Reading a nanobody interface through its substitutions

The target was a DUF2271 domain-containing protein from Chloroflexota, possibly a single domain of it.

Target sequence: MLRLTLYWQAQKEMEASYKVFTHLLDENSRLWGQKDDIPCKGRHPTTEWLPGEVVVDEYEIAVKPDAPSGEYVLEVGMYDAATGERLPVYINGQRSPGDRVLLEPSIVVKRQGEG

Starting nanobody: QVQLQESGGGLVQAGDSLRLSCAASGRTFDVPIMGWFRQAPGKEREFVAASSRSTFYADSVKGRFTISRNNAKNTVYLQMNSLKPEDTAVYYCVALDVLLPNGDLVSPSKVYWGQGTQVTVSS

Predicted starting complex, target first:
């Protein structure tokens, strides 16, 4: 189980409710853990955010039990649940490949020892 | 924003080989995985093979199909050997950012599809 805390700040009022995606990816971009939700466990949709408000958003991400030992990366972003379209992401003024943020540092997953 | 062009399909006899190609253009850095799905008449589209840092195959094609990639040309190839009538399908090139370990698609994700190329294997 991974615990993730995200801090969001709205720059303006939003007319669409976006979901957050959280993906645990291996080096081949295969997904071994996922938790998607409307912010604050569904209680604080982006349509309710006020300009300048900081929203603290927590996730618990279950890792698939058959995930190989190794290094993983978390990717996060937002999407419109009705259309599936990811919200564009810019890092230092550049559009992020895949419209996501890759979190650092990487995560080491170790399988429990033999039983 | 990613365009995919397949080629190489056709009609062959059981036991024959074919090689499919798929050239990608556009914002290909958005989609680190390239691969192939196929759809037989009356069936759902199914995963065939994918290439990222490594290669992955559906169980039904392991040992017969080989995916390879030329990154300088943004082109992926599917070498299909020992073809069987059950391999008959429209083969779709795909470019995507994330895949489940079993080859299923993830929602939401960046997924781009080619128009498909028909492969027909007669007995």
């Amino acid at each position: 189980m991974l615990r993730l805390t995200l801090y969001w700040q709205a720059q303006k009022e939003m007319e669409a409710s976006y979901k957050v995606f959280t993906h645990l990816l291996d080096e081949n971009s295969r997904l071994w853990g996922q938790k998607d939700d409307i912010p604050c466990k569904g209680r604080h949709p982006t349509t309710e955010w006020l300009p300048g408000e900081v929203v603290v958003d927590e996730y618990e991400i279950a890792v698939k039990p058959d995930a190989p030992s190794g290094e993983y990366v978390l990717e996060v972003g937002m999407y419109d649940a009705a259309t599936g379209e990811r919200l564009p992401v810019y890092i230092n003024g550049q559009r992020s490949p895949g419209d996501r943020v890759l979190l650092e540092p990487s995560i080491v997953v170790k399988r429990q020892g033999e039983g | 924003q990613v365009q995919l062009q397949e080629s190489g399909g056709g009609l062959v006899q059981a036991g024959d080989s074919l090689r499919l190609s798929c050239a990608a253009s556009g914002r290909t850095f958005d989609v680190p995985i390239m691969g192939w799905f196929r759809q037989a008449p009356g069936k759902e589209r199914e995963f065939v093979a994918a290439s990222s840092r490594s290669t992955f195959y559906a169980d039904s094609v392991k040992g017969r199909f080989t995916i390879s990639r030329n990154n300088a040309k943004n082109t992926v190839y599917l070498q299909m050997n020992s073809l069987k009538p059950e391999d008959t399908a429209v083969y779709y090139c795909v470019a995507l950012d994330v895949l489940l370990p079993n080859g299923d698609l993830v929602s939401p994700s960046k997924v781009y599809w080619g128009q498909g190329t028909q492969v027909t294997v007669s007995s």

The site combined strand residues such as Phe21, Leu25 and Tyr79 with loops, including Glu27 to Leu31 and Arg95 to Asp99. The nanobody reached it with three binding loops, CDR1, CDR2 and CDR3. Numbering ran sequentially along each chain, without an antibody scheme. All structures and outcomes came from a prediction model, and nothing was measured in a laboratory. Each candidate carried substitutions in the nanobody and was compared with the reference, the best design up to then.

The first candidate had threonine in place of Ser54, a CDR2 residue that hydrogen-bonded to target Asn28 through both backbone and side chain. By the model, it was less likely to bind. No reliable pose emerged; threonine kept the hydroxyl, so its extra methyl group may have crowded a close fit.

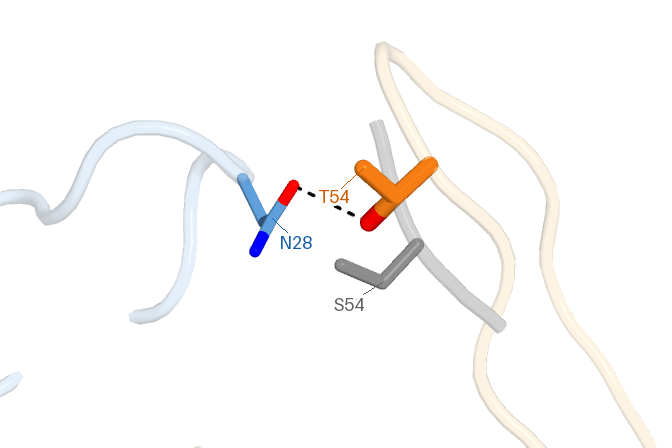
Threonine in place of Ser54 beside target Asn28, with the old side chain gray, the new one orange and the target blue. Here and below, any dashes link polar atoms that lie close in one sampled model; the text goes by what most predictions agree on, which may be fewer bonds.

Next came tyrosine in place of Arg53, aspartate in place of Ser54, glutamine in place of Leu99 and asparagine in place of Ser109. Arg53 had formed a salt bridge with target Glu27, and Ser54 had bonded to Asn28. In CDR3, Leu99 had paired backbones with target Ser29 and Leu31, while Ser109 grazed Arg86. The model judged binding far less likely. Its placement was uncertain, and no single substitution could be blamed.

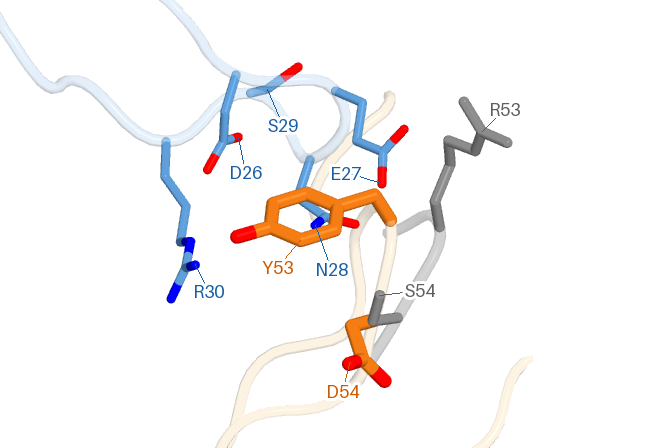
Tyrosine in place of Arg53 and aspartate in place of Ser54, overlaid on the earlier pose near target Asp26 to Arg30.

Leucine in place of Val98 enlarged a CDR3 side chain lying against target Leu25 and Leu31. The predicted chance of binding hardly moved. Leucine touched only Leu31 of that pair, so extra hydrophobic bulk apparently offered nothing.

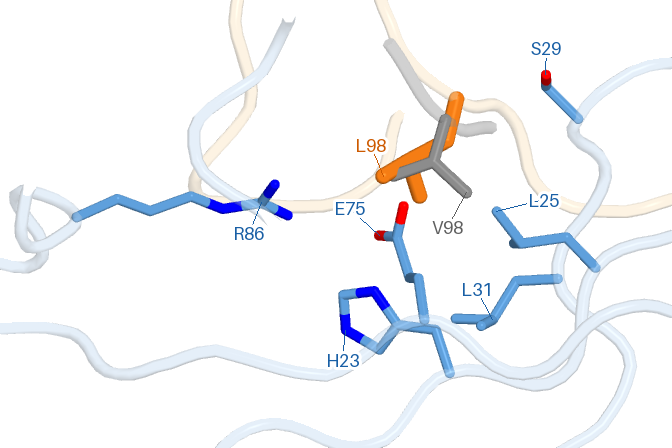
Leucine in place of Val98, near target Leu25 and Leu31.

Lysine in place of Asp97 reversed a CDR3 charge that had paired with target Arg86 but also sat near the negative Glu75. This candidate was far more likely to bind, by the model, and became the reference. Lysine packed against target Arg86 and Gly98. Relief of the repulsion from Glu75 probably outweighed the lost salt bridge.

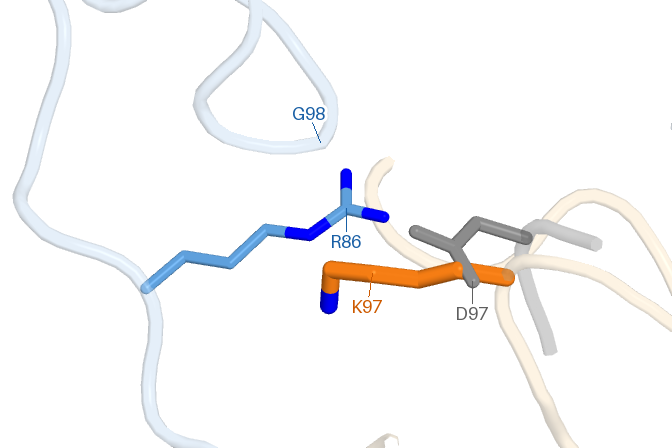
Lysine in place of Asp97, with target Arg86 and Gly98.

The following candidate had tyrosine in place of Arg27, phenylalanine in place of Ile33, threonine in place of Ser52 and tyrosine in place of Phe56. In CDR1, Arg27 had sat near target Arg95 and Ile33 against Ser29. In CDR2, Ser52 had hydrogen-bonded to target Asn28, and Phe56 had covered Asn28 and Arg30. Predicted binding became far less likely. The pose was unreliable, perhaps because several larger residues met one target loop together.

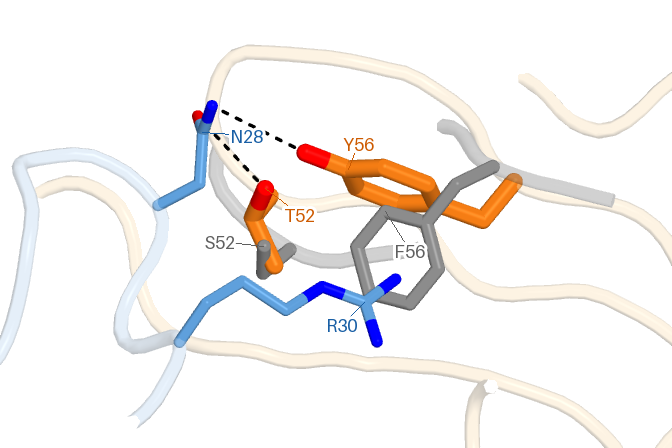
Tyrosine in place of Phe56 and threonine in place of Ser52, near target Asn28 and Arg30.

Glutamine in place of Ser54 came with arginine in place of Val106, altering the bonding to target Asn28 and a CDR3 contact with target Leu31. The model found this pair far less likely to bind and could not place it firmly. Crowding at Asn28 or a charge against Leu31 could have been responsible.

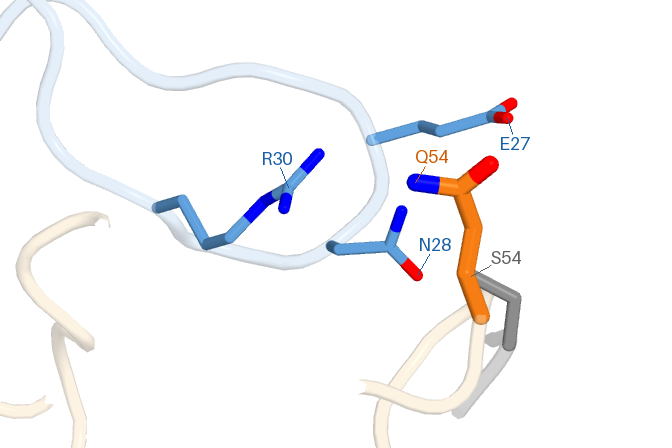
Glutamine in place of Ser54, overlaid on the earlier pose near target Glu27, Asn28 and Arg30.

Another candidate had alanine in place of Ser52, valine in place of Arg53, tryptophan in place of Phe56 and asparagine in place of Lys97. The old CDR2 residues had engaged target Glu27, Asn28 and Arg30, and Lys97 had touched target Arg86 and Gly98. Binding was more likely by the model, and all four entered the reference.

Ala52 still packed on target Asn28, Val53 kept the backbone bond to it and the packing on Glu27, and Trp56 covered Asn28 and Arg30. Asn97 made only light contact. The credit could not be divided, but the Ser52 hydrogen bonds, the Arg53 salt bridge and a positive charge at position 97 all appeared dispensable.

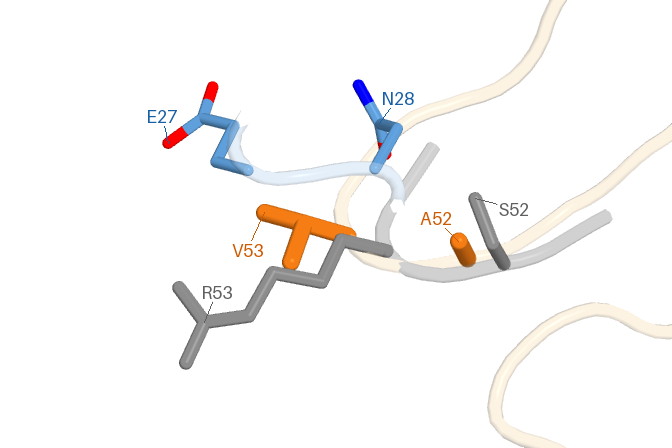
Valine in place of Arg53 and alanine in place of Ser52, with target Glu27 and Asn28.

Tyrosine in place of Val53 put a ring where valine had touched target Glu27 and bonded through its backbone to Asn28. The model saw essentially the same likelihood of binding. Both contacts persisted, suggesting that the backbone mattered more here than the side chain.

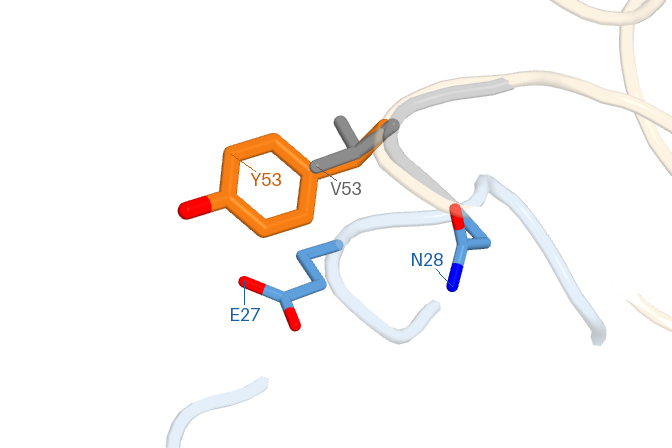
Tyrosine in place of Val53, with target Glu27 and Asn28.

Arginine in place of Lys110 altered a CDR3 residue that packed on target Gly98 and Asp99, formed a salt bridge with Asp99 and lay near Arg95. It was less likely to bind, according to the model. The salt bridge survived but the packing did not, so lysine's slimmer shape seemed to count alongside its charge.

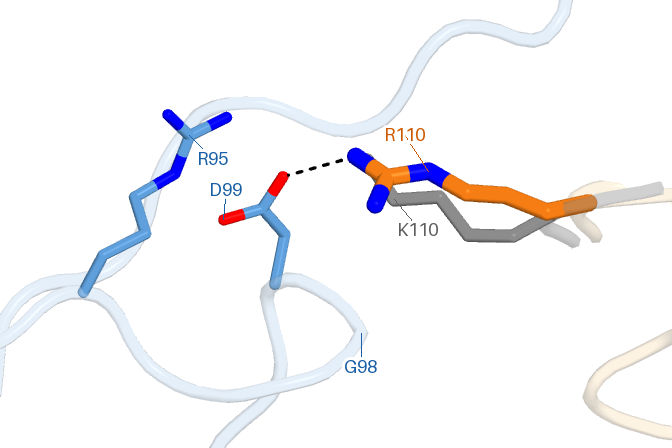
Arginine in place of Lys110, with target Arg95, Gly98 and Asp99.

Aspartate in place of Ser54 was then combined with isoleucine in place of Leu100, threonine in place of Ser107 and tryptophan in place of Ser109. The originals had respectively bonded to target Asn28, packed on Leu31, made a backbone bond to Gln34, and brushed Gly84 and Arg86. The modelled chance of binding fell sharply, leaving no trustworthy pose. Losing Ser54 was one plausible cause.

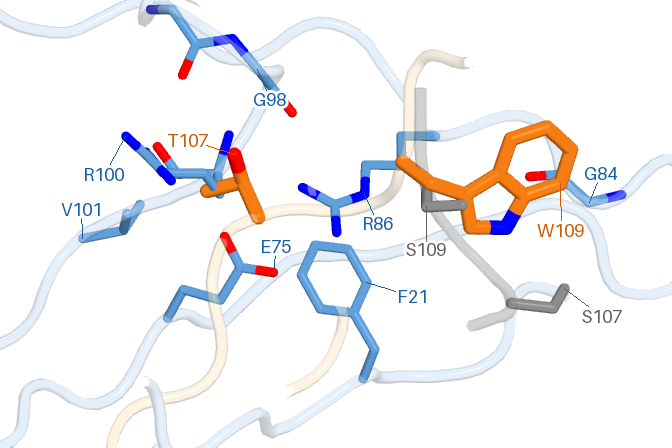
Threonine in place of Ser107 and tryptophan in place of Ser109, overlaid on the earlier pose near target Phe21, Gly84 and Arg86.

The next set was glutamate in place of Phe29, isoleucine in place of Asp30, proline in place of Ile33 and isoleucine in place of Leu100. The three CDR1 residues had touched target Pro97, Gly98 and Ser29, and Leu100 had met target Leu31. By the model, binding was far less likely. No dependable complex appeared, possibly because CDR1 had lost both a hydrophobic contact and a hydrogen-bonding group.

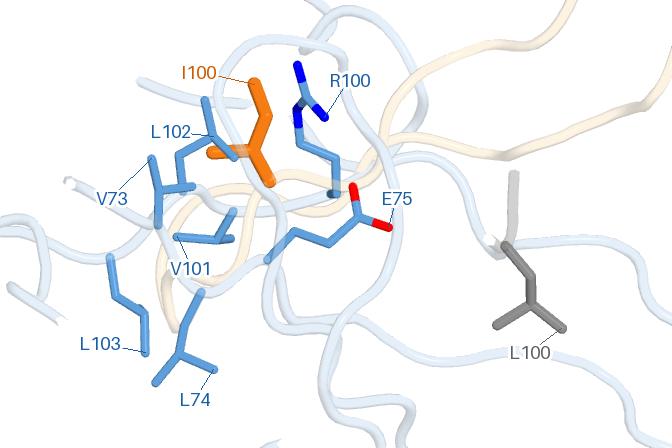
Isoleucine in place of Leu100, overlaid on the earlier pose near target Val73 to Glu75 and Arg100 to Leu103.

Arginine in place of Ile33 accompanied tyrosine in place of Leu99, threonine in place of Ser107 and threonine in place of Pro108. The first three had contacted target Ser29, Leu31 and Gln34, while Pro108 in CDR3 had nestled against target Phe21, His23, Tyr79 and Arg86. The model rated this candidate far less likely to bind. With the pose in doubt, contacts could not explain why.

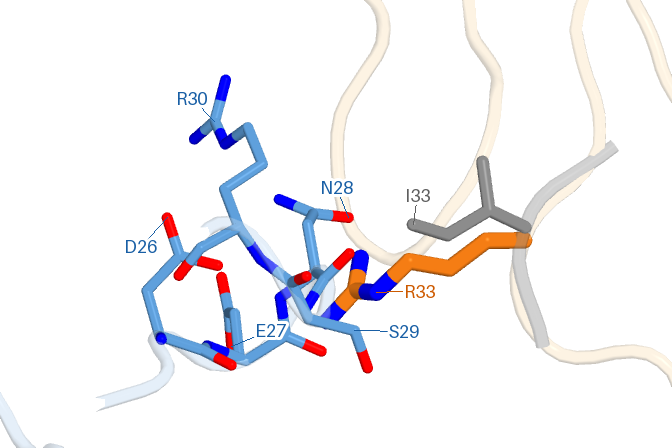
Arginine in place of Ile33, overlaid on the earlier pose near target Asp26 to Arg30.

Histidine in place of Leu100 was paired with threonine in place of Ser107, at positions that had packed on target Leu31 and bonded to Gln34. The pair made binding more likely in the model and was carried forward. His100 only skimmed target Leu31, Gln34 and Lys64, Thr107 kept the backbone bond, and the binder's Pro101 gained contact with Leu31. CDR3 may have settled better, though neither substitution was tested alone.

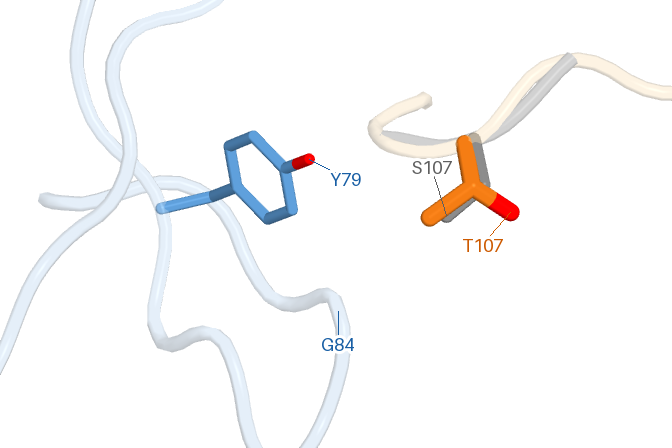
Threonine in place of Ser107, near target Tyr79 and Gly84.

A further candidate had methionine in place of Phe29, leucine in place of Pro32, glutamine in place of Val98 and glutamate in place of Lys110. The originals had respectively touched target Pro97, grazed Ser29, packed on Leu25 and Leu31, and paired with Asp99. It was far less likely to bind, by the model. Leu32 packed on target Asn28 and Ser29, and Gln98 bonded to Arg86, but Met29 and Glu110 held no lasting contact. Lost hydrophobic packing and the reversed charge near target Asp99 probably outweighed those additions.

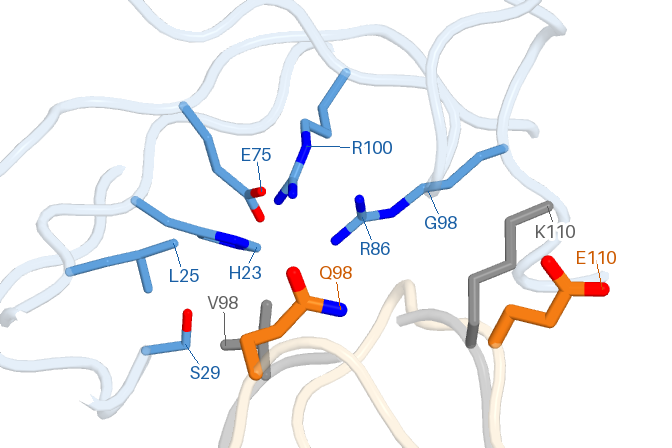
Glutamine in place of Val98 and glutamate in place of Lys110, near target Leu25, Arg86 and Gly98.

Then came serine in place of Val53, tyrosine in place of Asn97, arginine in place of Leu99 and leucine in place of Val106. Val53 had met target Glu27 and Asn28, Asn97 had made light contacts, and the other two had engaged target Leu31, with Leu99 also bonding to Ser29. The predicted likelihood of binding dropped steeply. No convincing pose remained, and the cause stayed unresolved.

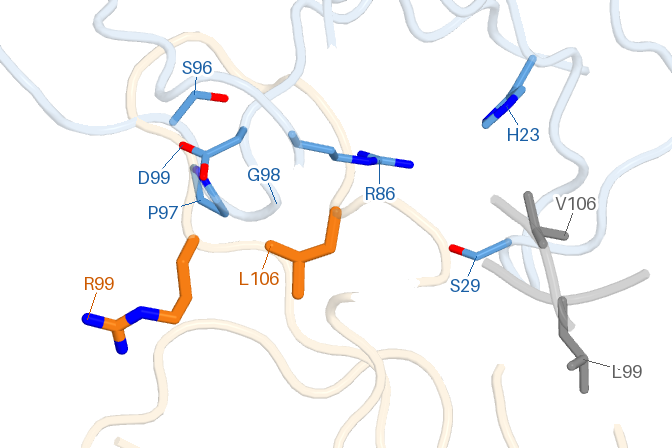
Arginine in place of Leu99 and leucine in place of Val106, overlaid on the earlier pose near target His23, Ser29 and Arg86.

Leucine in place of Phe29 removed the aromatic ring resting on target Pro97. By the model, binding was about as likely as before. Leucine kept the contact, suggesting that a ring was not required.

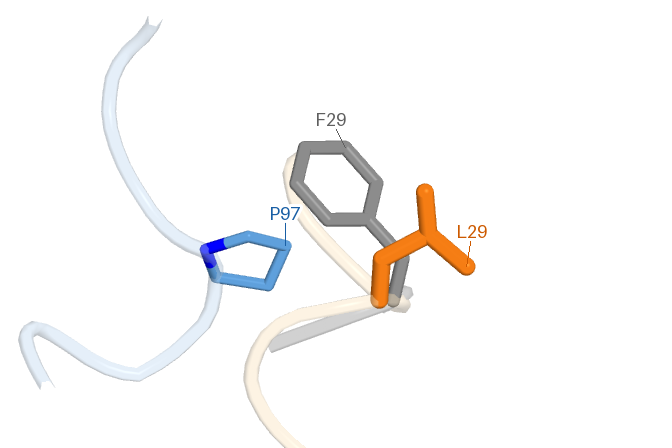
Leucine in place of Phe29, with target Pro97.

Tryptophan in place of Pro108 enlarged a residue that packed on target Phe21, Tyr79 and Arg86 and made a backbone bond to Arg86. The model considered it less likely to bind. Tryptophan retained only Tyr79, while the binder's Val98 lost target Leu25 and Thr107 lost its bond to Gln34. The large ring probably displaced CDR3.

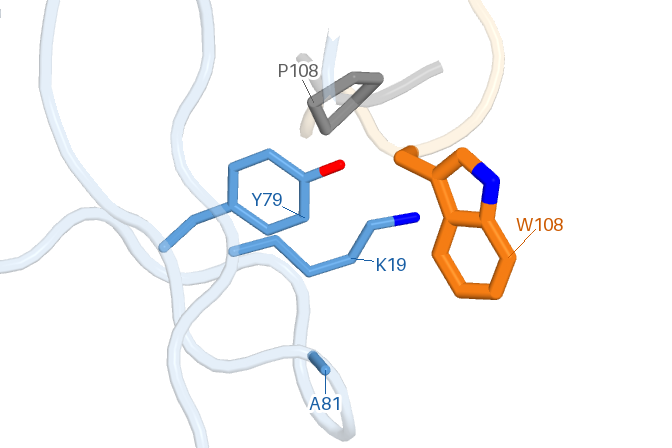
Tryptophan in place of Pro108 near target Lys19, Tyr79 and Ala81, with the old binder overlaid on the new pose.

The best design overall carried Ala52, Val53, Trp56, Asn97, His100 and Thr107. It had a confidently modelled interface and was predicted to be far more likely to bind than the starting nanobody.

Final sequence: QVQLQESGGGLVQAGDSLRLSCAASGRTFDVPIMGWFRQAPGKEREFVAASAVSTWYADSVKGRFTISRNNAKNTVYLQMNSLKPEDTAVYYCVALNVLHPNGDLVTPSKVYWGQGTQVTVSS

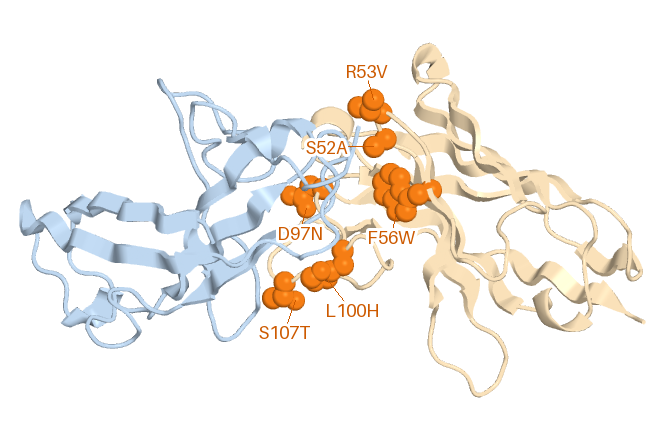
The final complex, with the target pale blue, the binder pale orange and side chains differing from the start as orange spheres.

The predictions favored a close fit around the target's Glu27 to Leu31 loop. On the binder, that meant serine at 54 for Asn28, backbone bonds from 53 and 99, an aromatic residue at 56, and hydrophobic residues at 98 and 106 against Leu31. Elsewhere they favored compact proline at 108 against target Phe21 and Tyr79, lysine at 110 for Asp99, and phenylalanine or leucine at 29 on Pro97. They argued against a negative charge at binder position 97 near target Glu75, added bulk at 54 or 108, and even the conservative arginine at 110.